# Redesigning a nanobody surface against a Trm112 family protein

The target is a Trm112 family protein from Gammaproteobacteria, and the sequence shown may be one domain of it: MDKRLLDILCCPVSKTPVRLLNSSELHALNKAIDAGQVVTVADVAVQGRLSEGLITMDRKVVYRVEDGIPVMLPEEGIGTTQLNDFPAAV

The starting binder is a nanobody: DVQLQASGGGSVQAGGSLRLSCVASQNISDLLYIGWYRQVPGSQRERVALIYGDLPLYAGSVEGRFTISRDNAKNSIYLQMNNLKPEDSAVYYCRARGSRSYWGQGTQVTVSS

Backbone model:
Amino acid sequence: MDKRLLDILCCPVSKTPVRLLNSSELHALNKAIDAGQVVTVADVAVQGRLSEGLITMDRKVVYRVEDGIPVMLPEEGIGTTQLNDFPAAV
Amino acid sequence: DVQLQASGGGSVQAGGSLRLSCVASQNISDLLYIGWYRQVPGSQRERVALIYGDLPLYAGSVEGRFTISRDNAKNSIYLQMNNLKPEDSAVYYCRARGSRSYWGQGTQVTVSS
Repeated sequence: MDKRLLDILCCPVSKTPVRLLNSSELHALNKAIDAGQVVTVADVAVQGRLSEGLITMDRKVVYRVEDGIPVMLPEEGIGTTQLNDFPAAV
Repeated sequence: DVQLQASGGGSVQAGGSLRLSCVASQNISDLLYIGWYRQVPGSQRERVALIYGDLPLYAGSVEGRFTISRDNAKNSIYLQMNNLKPEDSAVYYCRARGSRSYWGQGTQVTVSS
């Protein structure tokens, strides 16, 4: 992903700043995706593993990155409260 | 559904310039992004330049030589290509990304040495 985007991106809903998912967050999310347990805000199943993603600083919503370009659309958000094994903030 | 019409391709010598245009059938101001991709036969389509919100983004291989611009009143984007190199030869496609992705027809750019 182009790193210049990180300085200007925010959640399209809450306006909260975003950062890249770290490796443990990405692993936990992808494990849940493999298990068929992840839906978007629009209730659409997430079927493909992520190579990278963005998370709000409050850790509530993940947005996918498509060909290095973030898909910052409200309906594409992935709520983290649906994830049982998502790493804690501390 | 957004329809995209790309134009402005052609043949030039290395060091030359071309300007590509893409006209959308409807308002482009509400898109997530709009821009240009290119493809050489046998390779996957690669990003060249796009406008994400108001931020122009360029592939490293074209930065400093290509300039993307948008005219919302004309529902159009443009790619000014300067100092062209033989490796810039490809079919160039415009893409509009909203909730869905729409592609224009390609326009051929050929740069001879």

Everything below, from the shapes of the complexes to the effects on binding, was computed; none of it was measured.

## The CDR2 turn and the CDR3 arginines

Each step changed the parent, meaning the best design so far, and a change was carried forward only if it scored above that parent. Residues are numbered straight along each chain. The first mutation was Pro56Asp, in the binder's CDR2. Pro56 had no steady contact with the target. Computed binding stayed about level, so the starting design remained the parent. Asp56 made no steady contact either, and the neighboring Tyr52 lost its packing on the target's Pro70. A position that faces mostly away from the target probably has little to gain or lose from a change of charge.

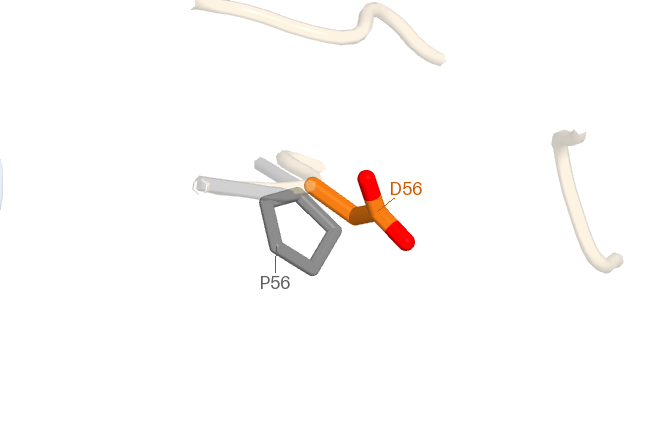
Pro56Asp, with the old side chain in gray and the new one in orange; target residues are drawn in blue in these close-ups, but none lies near enough to appear here. Here and below, any dashes link polar atoms that lie close in one sampled model; some don't hold up in repeat predictions, and the text doesn't count them.

The next step was Arg95His, in CDR3. In the parent, Arg95 formed a salt bridge with the target's Glu66, and so did its neighbor Arg97. The mutant scored above the parent, and His95 was carried forward. The new histidine had no steady contact with the target, so the contacts do not explain the gain. They do suggest that the salt bridge from Arg95 was not essential while Arg97 was there to face the same glutamate.

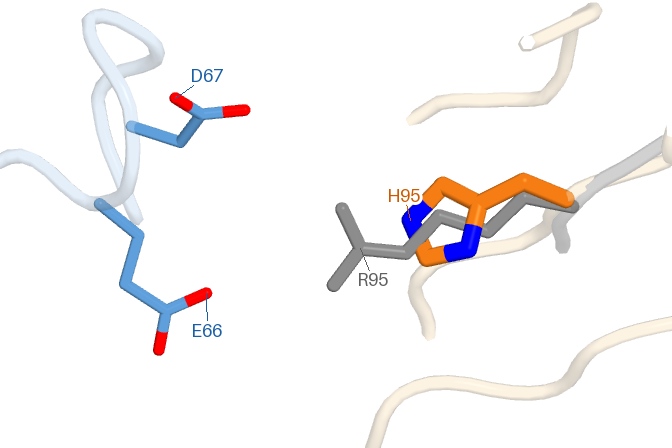
Arg95His, near the target's Glu66 and Asp67.

Arg97Leu came next, removing the other arginine that paired with the target's Glu66. Computed binding went down by a large margin, and Arg97 stayed. The model could not settle on a reliable placement for the mutant, so there were no new contacts to read. The likely reason is charge: leucine cannot form a salt bridge with glutamate.

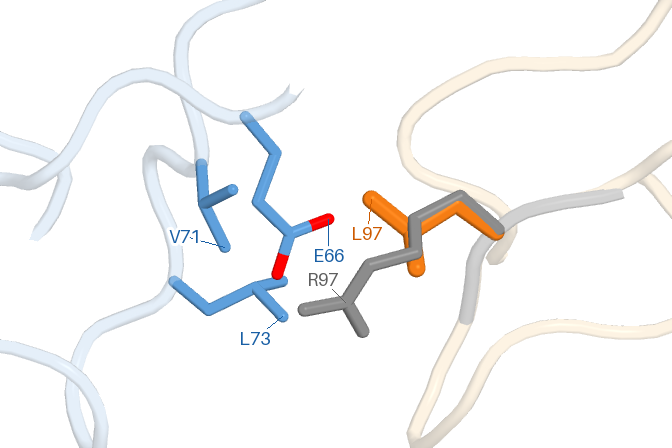
Arg97Leu, laid onto the parent's pose beside the target's Glu66, Val71 and Leu73.

## CDR1 beside CDR3

This step combined three mutations: Tyr33Phe in CDR1, with Arg97Phe and Gly98Arg in CDR3. Tyr33 packed on the target's Ile69, Arg97 held its salt bridge with Glu66, and Gly98 made only light contact with Leu73. The triple mutant scored far below the parent and was dropped. Its binding pose was too uncertain to give contacts. Losing the charge at position 97 fits the result, but the three changes cannot be separated here.

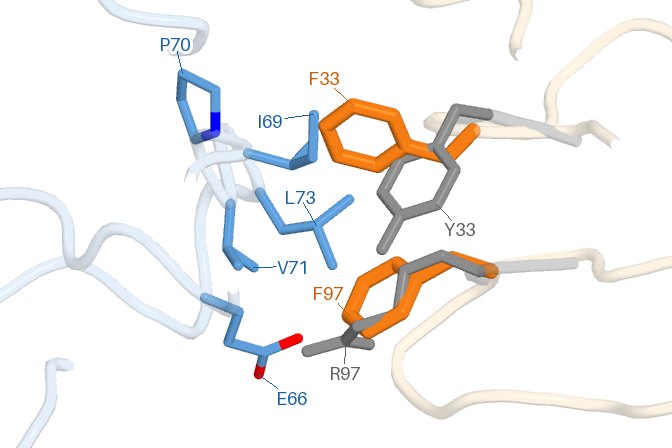
Tyr33Phe and Arg97Phe, laid onto the parent's pose near the target's Glu66, Ile69 and Leu73.

Leu32Phe changed a CDR1 residue that packed on the target's Val71 and Leu73, two hydrophobic residues in a loop. The modelled interaction became much weaker, and Leu32 was kept. No dependable pose came out for Phe32. Both side chains are hydrophobic, so the bulk of the aromatic ring is the likelier problem.

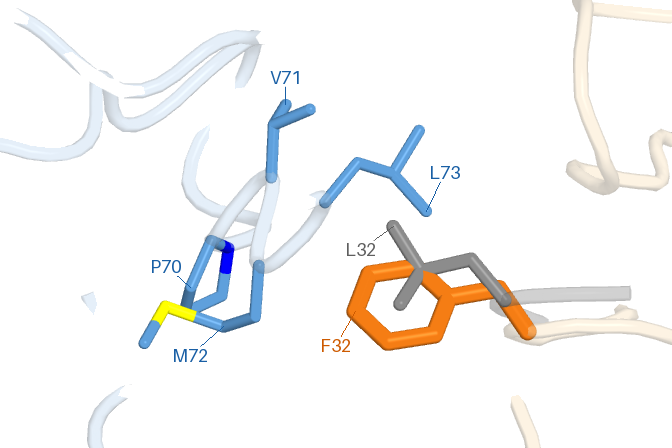
Leu32Phe, near the target's Val71, Met72 and Leu73.

## Tyr52 and the CDR2 leucines

Tyr52Phe removed a single hydroxyl group from CDR2. Tyr52 packed on the target's Leu5, Leu9, Ile69 and Pro70, and its side chain also made a hydrogen bond to the backbone of Pro70. Without the hydroxyl, computed binding fell sharply, and the parent was unchanged. The model gave no trustworthy pose for the mutant. Because phenylalanine keeps the ring but cannot make that hydrogen bond, the bond itself probably matters.

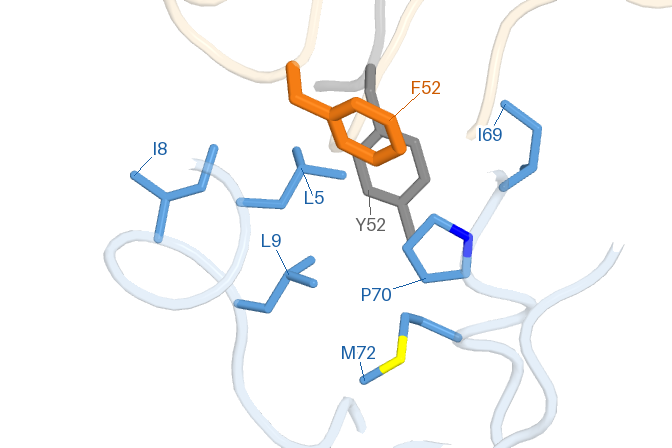
Tyr52Phe, among the target's Leu5, Leu9, Ile69 and Pro70.

Another triple mutant followed: Tyr33Arg, Tyr52Ser and Arg97Lys. In the parent, Tyr33 packed on the target's Ile69, Tyr52 had its packing and its hydrogen bond to Pro70, and Arg97 paired with Glu66. The combination scored far below the parent and was not kept. Again no firm pose emerged. Lys97 kept the positive charge, but Arg33 and Ser52 both gave up an aromatic ring that had packed on the target, which may be why; the step does not show which change did the damage.

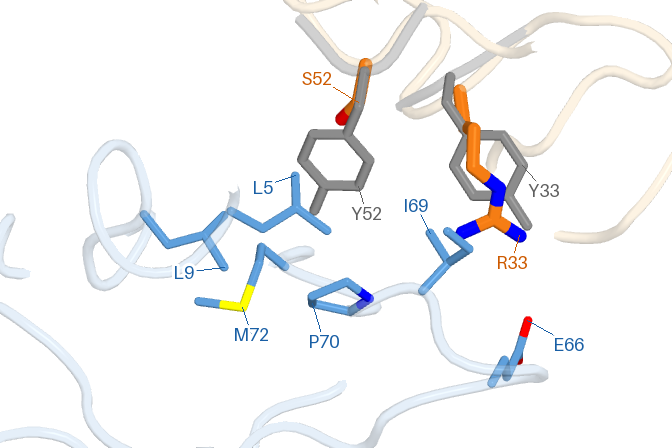
Tyr33Arg and Tyr52Ser, laid onto the parent's pose near the target's Leu5, Leu9, Ile69 and Pro70.

Three CDR2 leucines then changed together: Leu50Thr, Leu55Met and Leu57Tyr. Leu50 packed on the target's Ile69, Leu55 on Arg4, Leu5 and Ile8, and Leu57 on Asp2 and Leu5. The modelled interaction weakened greatly, so all three leucines stayed. The mutant's position on the target could not be assigned with confidence. Threonine is smaller and more polar than leucine, and tyrosine is bulkier, so the hydrophobic fit may have suffered, though no single change can be blamed.

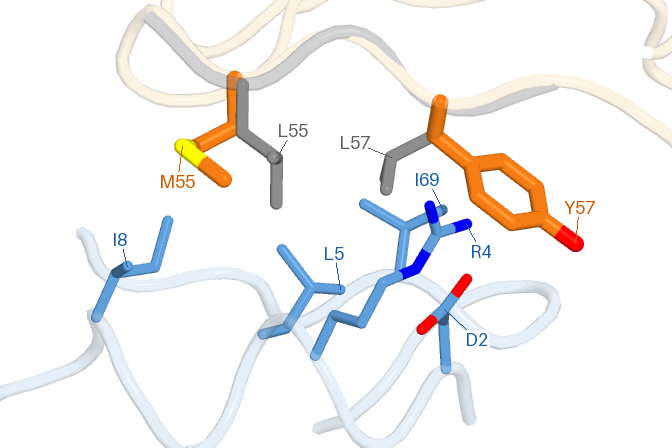
Leu55Met and Leu57Tyr, laid onto the parent's pose near the target's Asp2, Arg4, Leu5 and Ile8.

## Arg97 and the middle of CDR2

Arg97Tyr put a large aromatic side chain where Arg97 had made its salt bridge with the target's Glu66. Computed binding dropped far below the parent's, and the arginine stayed. There was no reliable pose to inspect. Tyrosine is polar and can form hydrogen bonds, but it has no positive charge to offer glutamate, which is the likely shortfall.

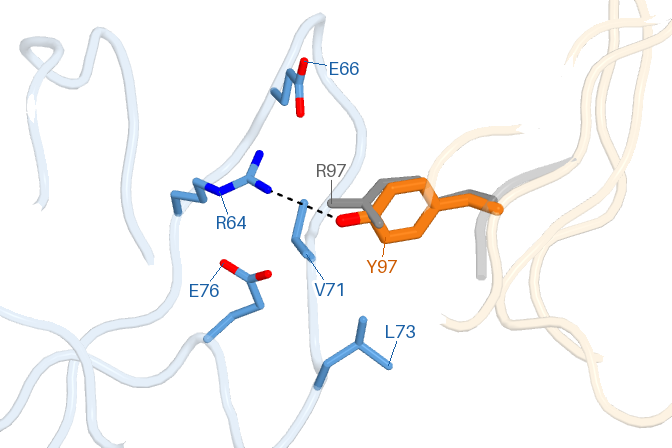
Arg97Tyr, near the target's Glu66, Val71, Leu73 and Glu76.

The following step joined Tyr52Val in CDR2 to Gly98Leu and Ser99Gln in CDR3. Tyr52 had its broad packing and its hydrogen bond to the target's Pro70, while Gly98 and Ser99 each made only slight contact with Leu73. The mutant scored far below the parent and was set aside. No usable pose was found. Valine has neither a ring nor a hydroxyl, which could account for the loss, but the CDR3 changes may also have contributed.

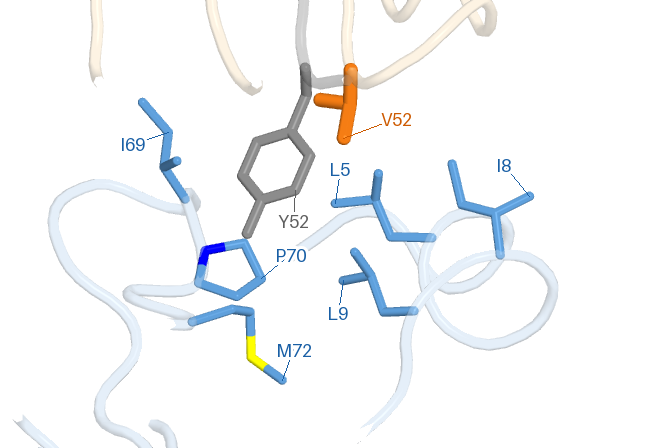
Tyr52Val, among the target's Leu5, Leu9, Ile69 and Pro70.

Leu57Phe and Ser99Gly were tried together. Leu57 packed on the target's Asp2 and Leu5, and Ser99 lightly touched Leu73. The modelled interaction grew weaker, by a plain margin rather than a large one, and the parent stood. Phe57 packed on Asp2, Leu5 and also Arg4, while Gly99 lost its slight contact. The extra packing did not bring a better score, and the contacts do not say why.

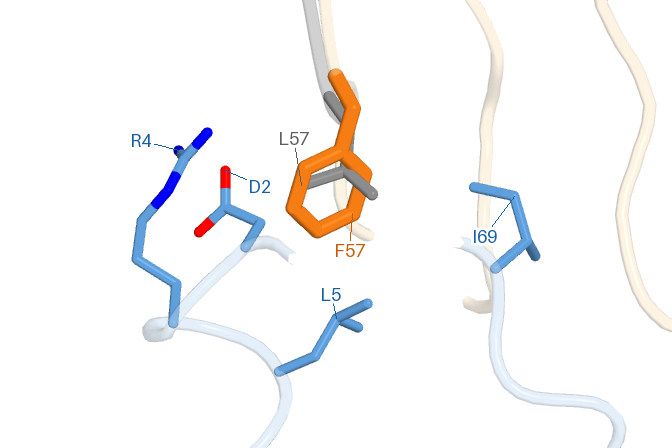
Leu57Phe, near the target's Asp2, Arg4 and Leu5.

Tyr52Lys tested a long, positively charged side chain in place of the tyrosine that packed on the target's Leu5, Leu9, Ile69 and Pro70 and hydrogen-bonded to the Pro70 backbone. Computed binding went down steeply, and Tyr52 remained. The model offered no pose worth reading. Lysine can form hydrogen bonds, but it has no aromatic ring and brings a charge into mostly hydrophobic surroundings, a likely mismatch.

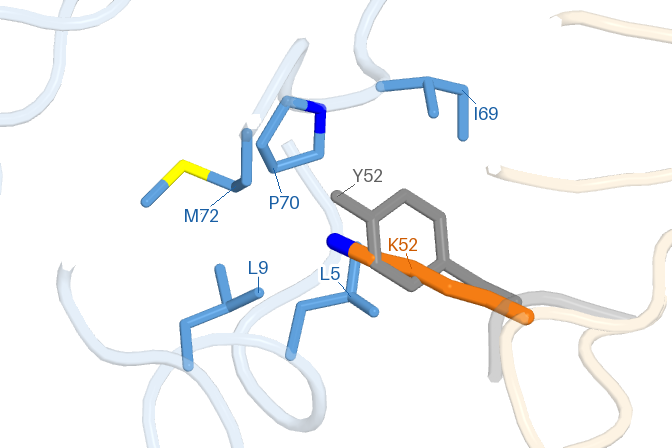
Tyr52Lys, laid onto the parent's pose near the target's Leu5, Leu9, Ile69 and Pro70.

## CDR1 and the end of CDR3

Tyr33Leu replaced the CDR1 tyrosine that packed on the target's Ile69 with a smaller hydrophobic residue. The mutant scored far below the parent, so Tyr33 stayed. Its pose was too poorly defined to show any contacts. Leucine is hydrophobic enough to sit against isoleucine, so what was missed is probably tyrosine's larger aromatic ring, its hydroxyl, or both.

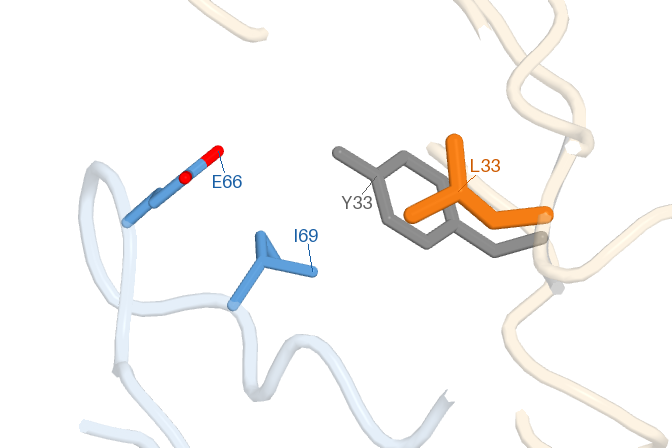
Tyr33Leu, near the target's Glu66 and Ile69.

Next came a pair, Leu31Phe in CDR1 and Ser101Lys in CDR3. Neither original residue had a steady contact with the target. The modelled interaction became stronger, and both mutations were carried forward. Phe31 still had no steady contact, while Lys101 formed a salt bridge with the target's Glu66. That attraction between opposite charges is a plausible source of the gain, but the two mutations were never tried apart.

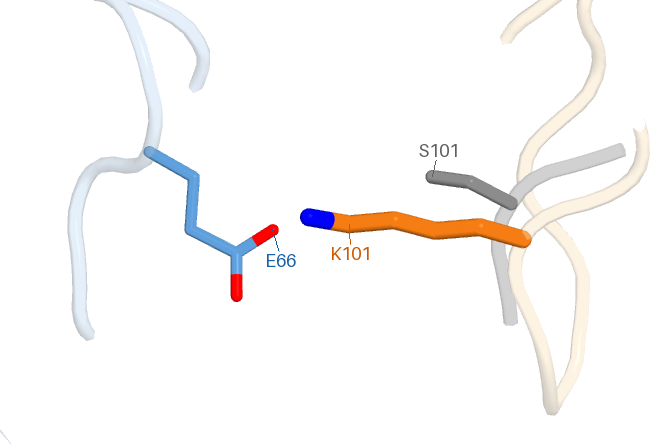
Ser101Lys, beside the target's Glu66.

## The CDR2 surface

Leu57Ala cut back the CDR2 leucine that packed on the target's Asp2 and Leu5. Computed binding went down, plainly but not drastically, and Leu57 was retained. Ala57 made no steady contact. Nearby, Tyr52 lost its packing on Leu5, Leu55 lost its packing on Ile8, and the framework residue Tyr37 lost a hydrogen bond to Asp67. Alanine is probably too small to fill the space that leucine had occupied.

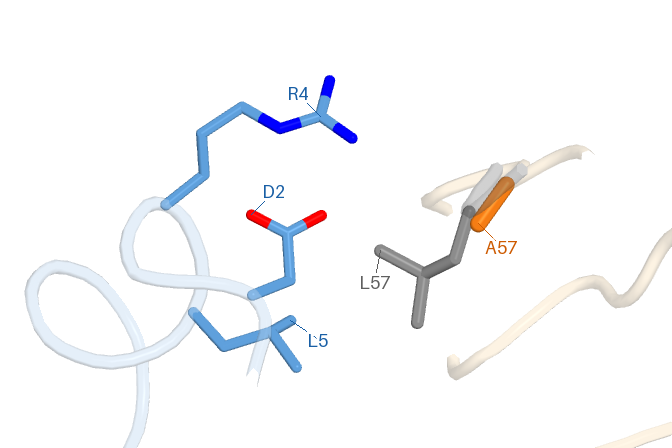
Leu57Ala, near the target's Asp2, Arg4 and Leu5.

The next combination was Leu50Tyr, Tyr52Phe and Arg97Tyr. Leu50 packed on the target's Ile69, Tyr52 had its packing and its hydrogen bond to Pro70, and Arg97 in this parent formed a salt bridge with Glu76. The result scored far below the parent, which stayed in place. No pose could be trusted. Tyr52Phe and Arg97Tyr had each been costly alone in an earlier parent, so the missing hydrogen bond and charge fit the loss; the share due to Tyr50 is unknown.

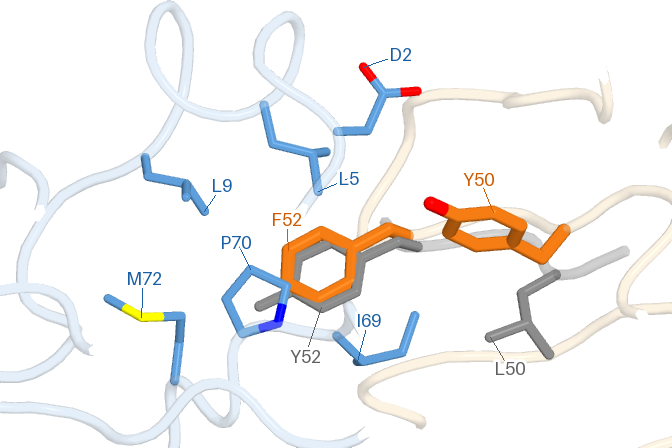
Leu50Tyr and Tyr52Phe, near the target's Asp2, Leu5, Leu9, Ile69 and Pro70.

Then Tyr52Ala and Leu57Ile in CDR2 were joined by Gly98Trp in CDR3. Tyr52 and Leu57 had their usual contacts, with Leu5 common to both, and Gly98 made slight contact with the target's Leu73. The modelled interaction became much weaker, and none of the three was kept. This time the binder was placed, but in a shifted position. Ala52 only grazed Leu5 and Ile8, Ile57 packed on Leu5 and Ile69, and Trp98 still made only light contact with Leu73. Tyr33 gained a hydrogen bond to the backbone of Pro70 and, with Leu32, packing on Leu9. In exchange, Leu32 left Val71 and Leu73, and Tyr37 lost its hydrogen bond to Asp67. The small Ala52 may have left too little to hold the original arrangement, though the other changes could have helped move it.

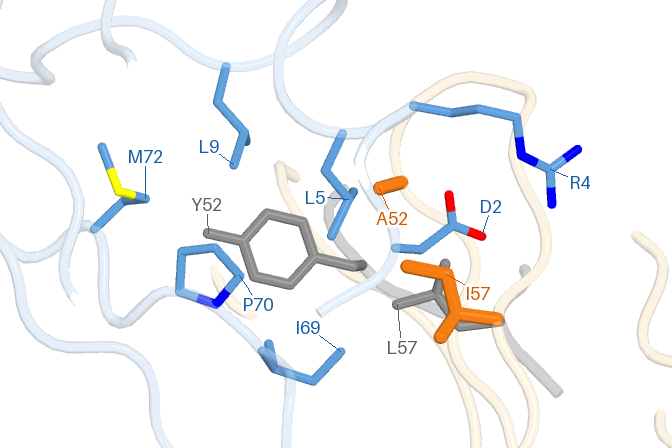
Tyr52Ala and Leu57Ile, near the target's Asp2, Leu5, Leu9, Ile69 and Pro70.

Asp54Gly and Pro56Asp, both in CDR2, were combined with Gly98Ala in CDR3. Asp54 had no steady contact, Pro56 lightly touched the target's Arg4, and Gly98 lightly touched Leu73. The trio scored above the parent, and all three mutations were carried forward. The direct contacts at these positions hardly changed. Elsewhere, Ser99 gained a hydrogen bond to the target's Glu75, while Tyr37 lost its bond to Asp67. The new bond may have helped, but the contacts do not settle which mutation mattered.

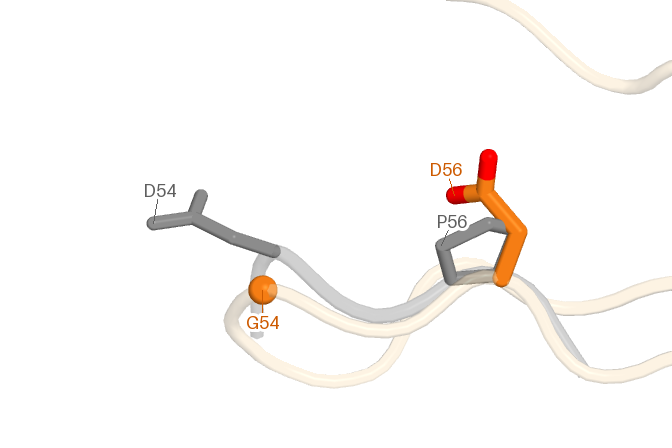
Asp54Gly and Pro56Asp, with no target residue near enough to be drawn.

Leu55Val and Leu57Asp came as a pair. Leu55 packed on the target's Arg4, Leu5 and Ile8, and Leu57 on Asp2 and Leu5. Computed binding fell far below the parent's, and both leucines stayed. Val55 kept only its packing on Leu5, Asp57 sat close to the like-charged Asp2, and Leu32 lost its packing on Met72. Repulsion between the two aspartates and the smaller valine could both have contributed.

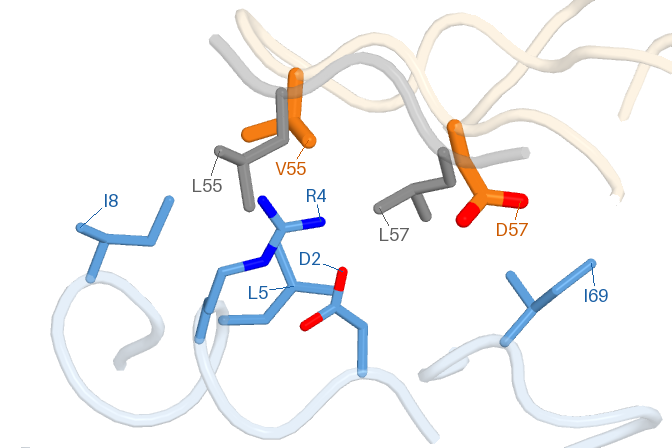
Leu55Val and Leu57Asp, near the target's Asp2, Arg4, Leu5 and Ile8.

## The finished design

The best design overall was the parent left standing after that step. It carries Leu31Phe, Asp54Gly, Pro56Asp, Arg95His, Gly98Ala and Ser101Lys, and it scored far above the starting nanobody. Confidence in its modelled interface is moderate. Its sequence is: DVQLQASGGGSVQAGGSLRLSCVASQNISDFLYIGWYRQVPGSQRERVALIYGGLDLYAGSVEGRFTISRDNAKNSIYLQMNNLKPEDSAVYYCHARASRKYWGQGTQVTVSS

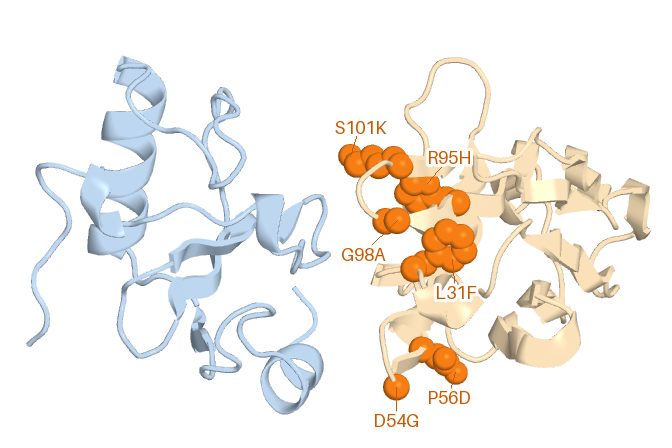
The whole final complex, with the target in pale blue, the binder in pale orange, and the side chains that differ from the start shown as orange spheres.

## What this target wants from a binder

The predictions favor a binder that meets two kinds of surface: a hydrophobic one formed by the target's Leu5, Ile8, Leu9 and the loop from Ile69 to Leu73, and an acidic one formed by Glu66, Glu75 and Glu76.

On the hydrophobic side, position 52 favors tyrosine. Phenylalanine and lysine each failed there alone, which suggests that the ring and the hydrogen bond to Pro70 are both needed. Position 33 also favors tyrosine over leucine, and position 32 favors leucine over the bulkier phenylalanine. At position 57, leucine beat alanine in a direct test, and every combination that replaced it scored lower. Leu50 and Leu55 look well suited to their hydrophobic neighbors, but they were only ever changed alongside other residues, so their own importance is less certain.

On the acidic side, Arg97 is the clearest requirement: neither leucine nor tyrosine could replace it. Lysine there was tested only within a losing combination, so it remains an open question. Arg95, by contrast, could be given up with a predicted gain. Lys101 adds a salt bridge to Glu66 and Ser99 a hydrogen bond to Glu75; both arrived in improved designs, though neither was isolated as the cause.

The things to avoid are uncharged side chains at position 97, loss of the ring or hydroxyl at position 52, and extra bulk at position 32. A negative charge at position 57, near the target's Asp2, also looks unwise, although it was tested only together with Leu55Val. Positions with little or no contact, such as 31, 54 and 56, appear more tolerant of change, but their separate effects are mostly unresolved.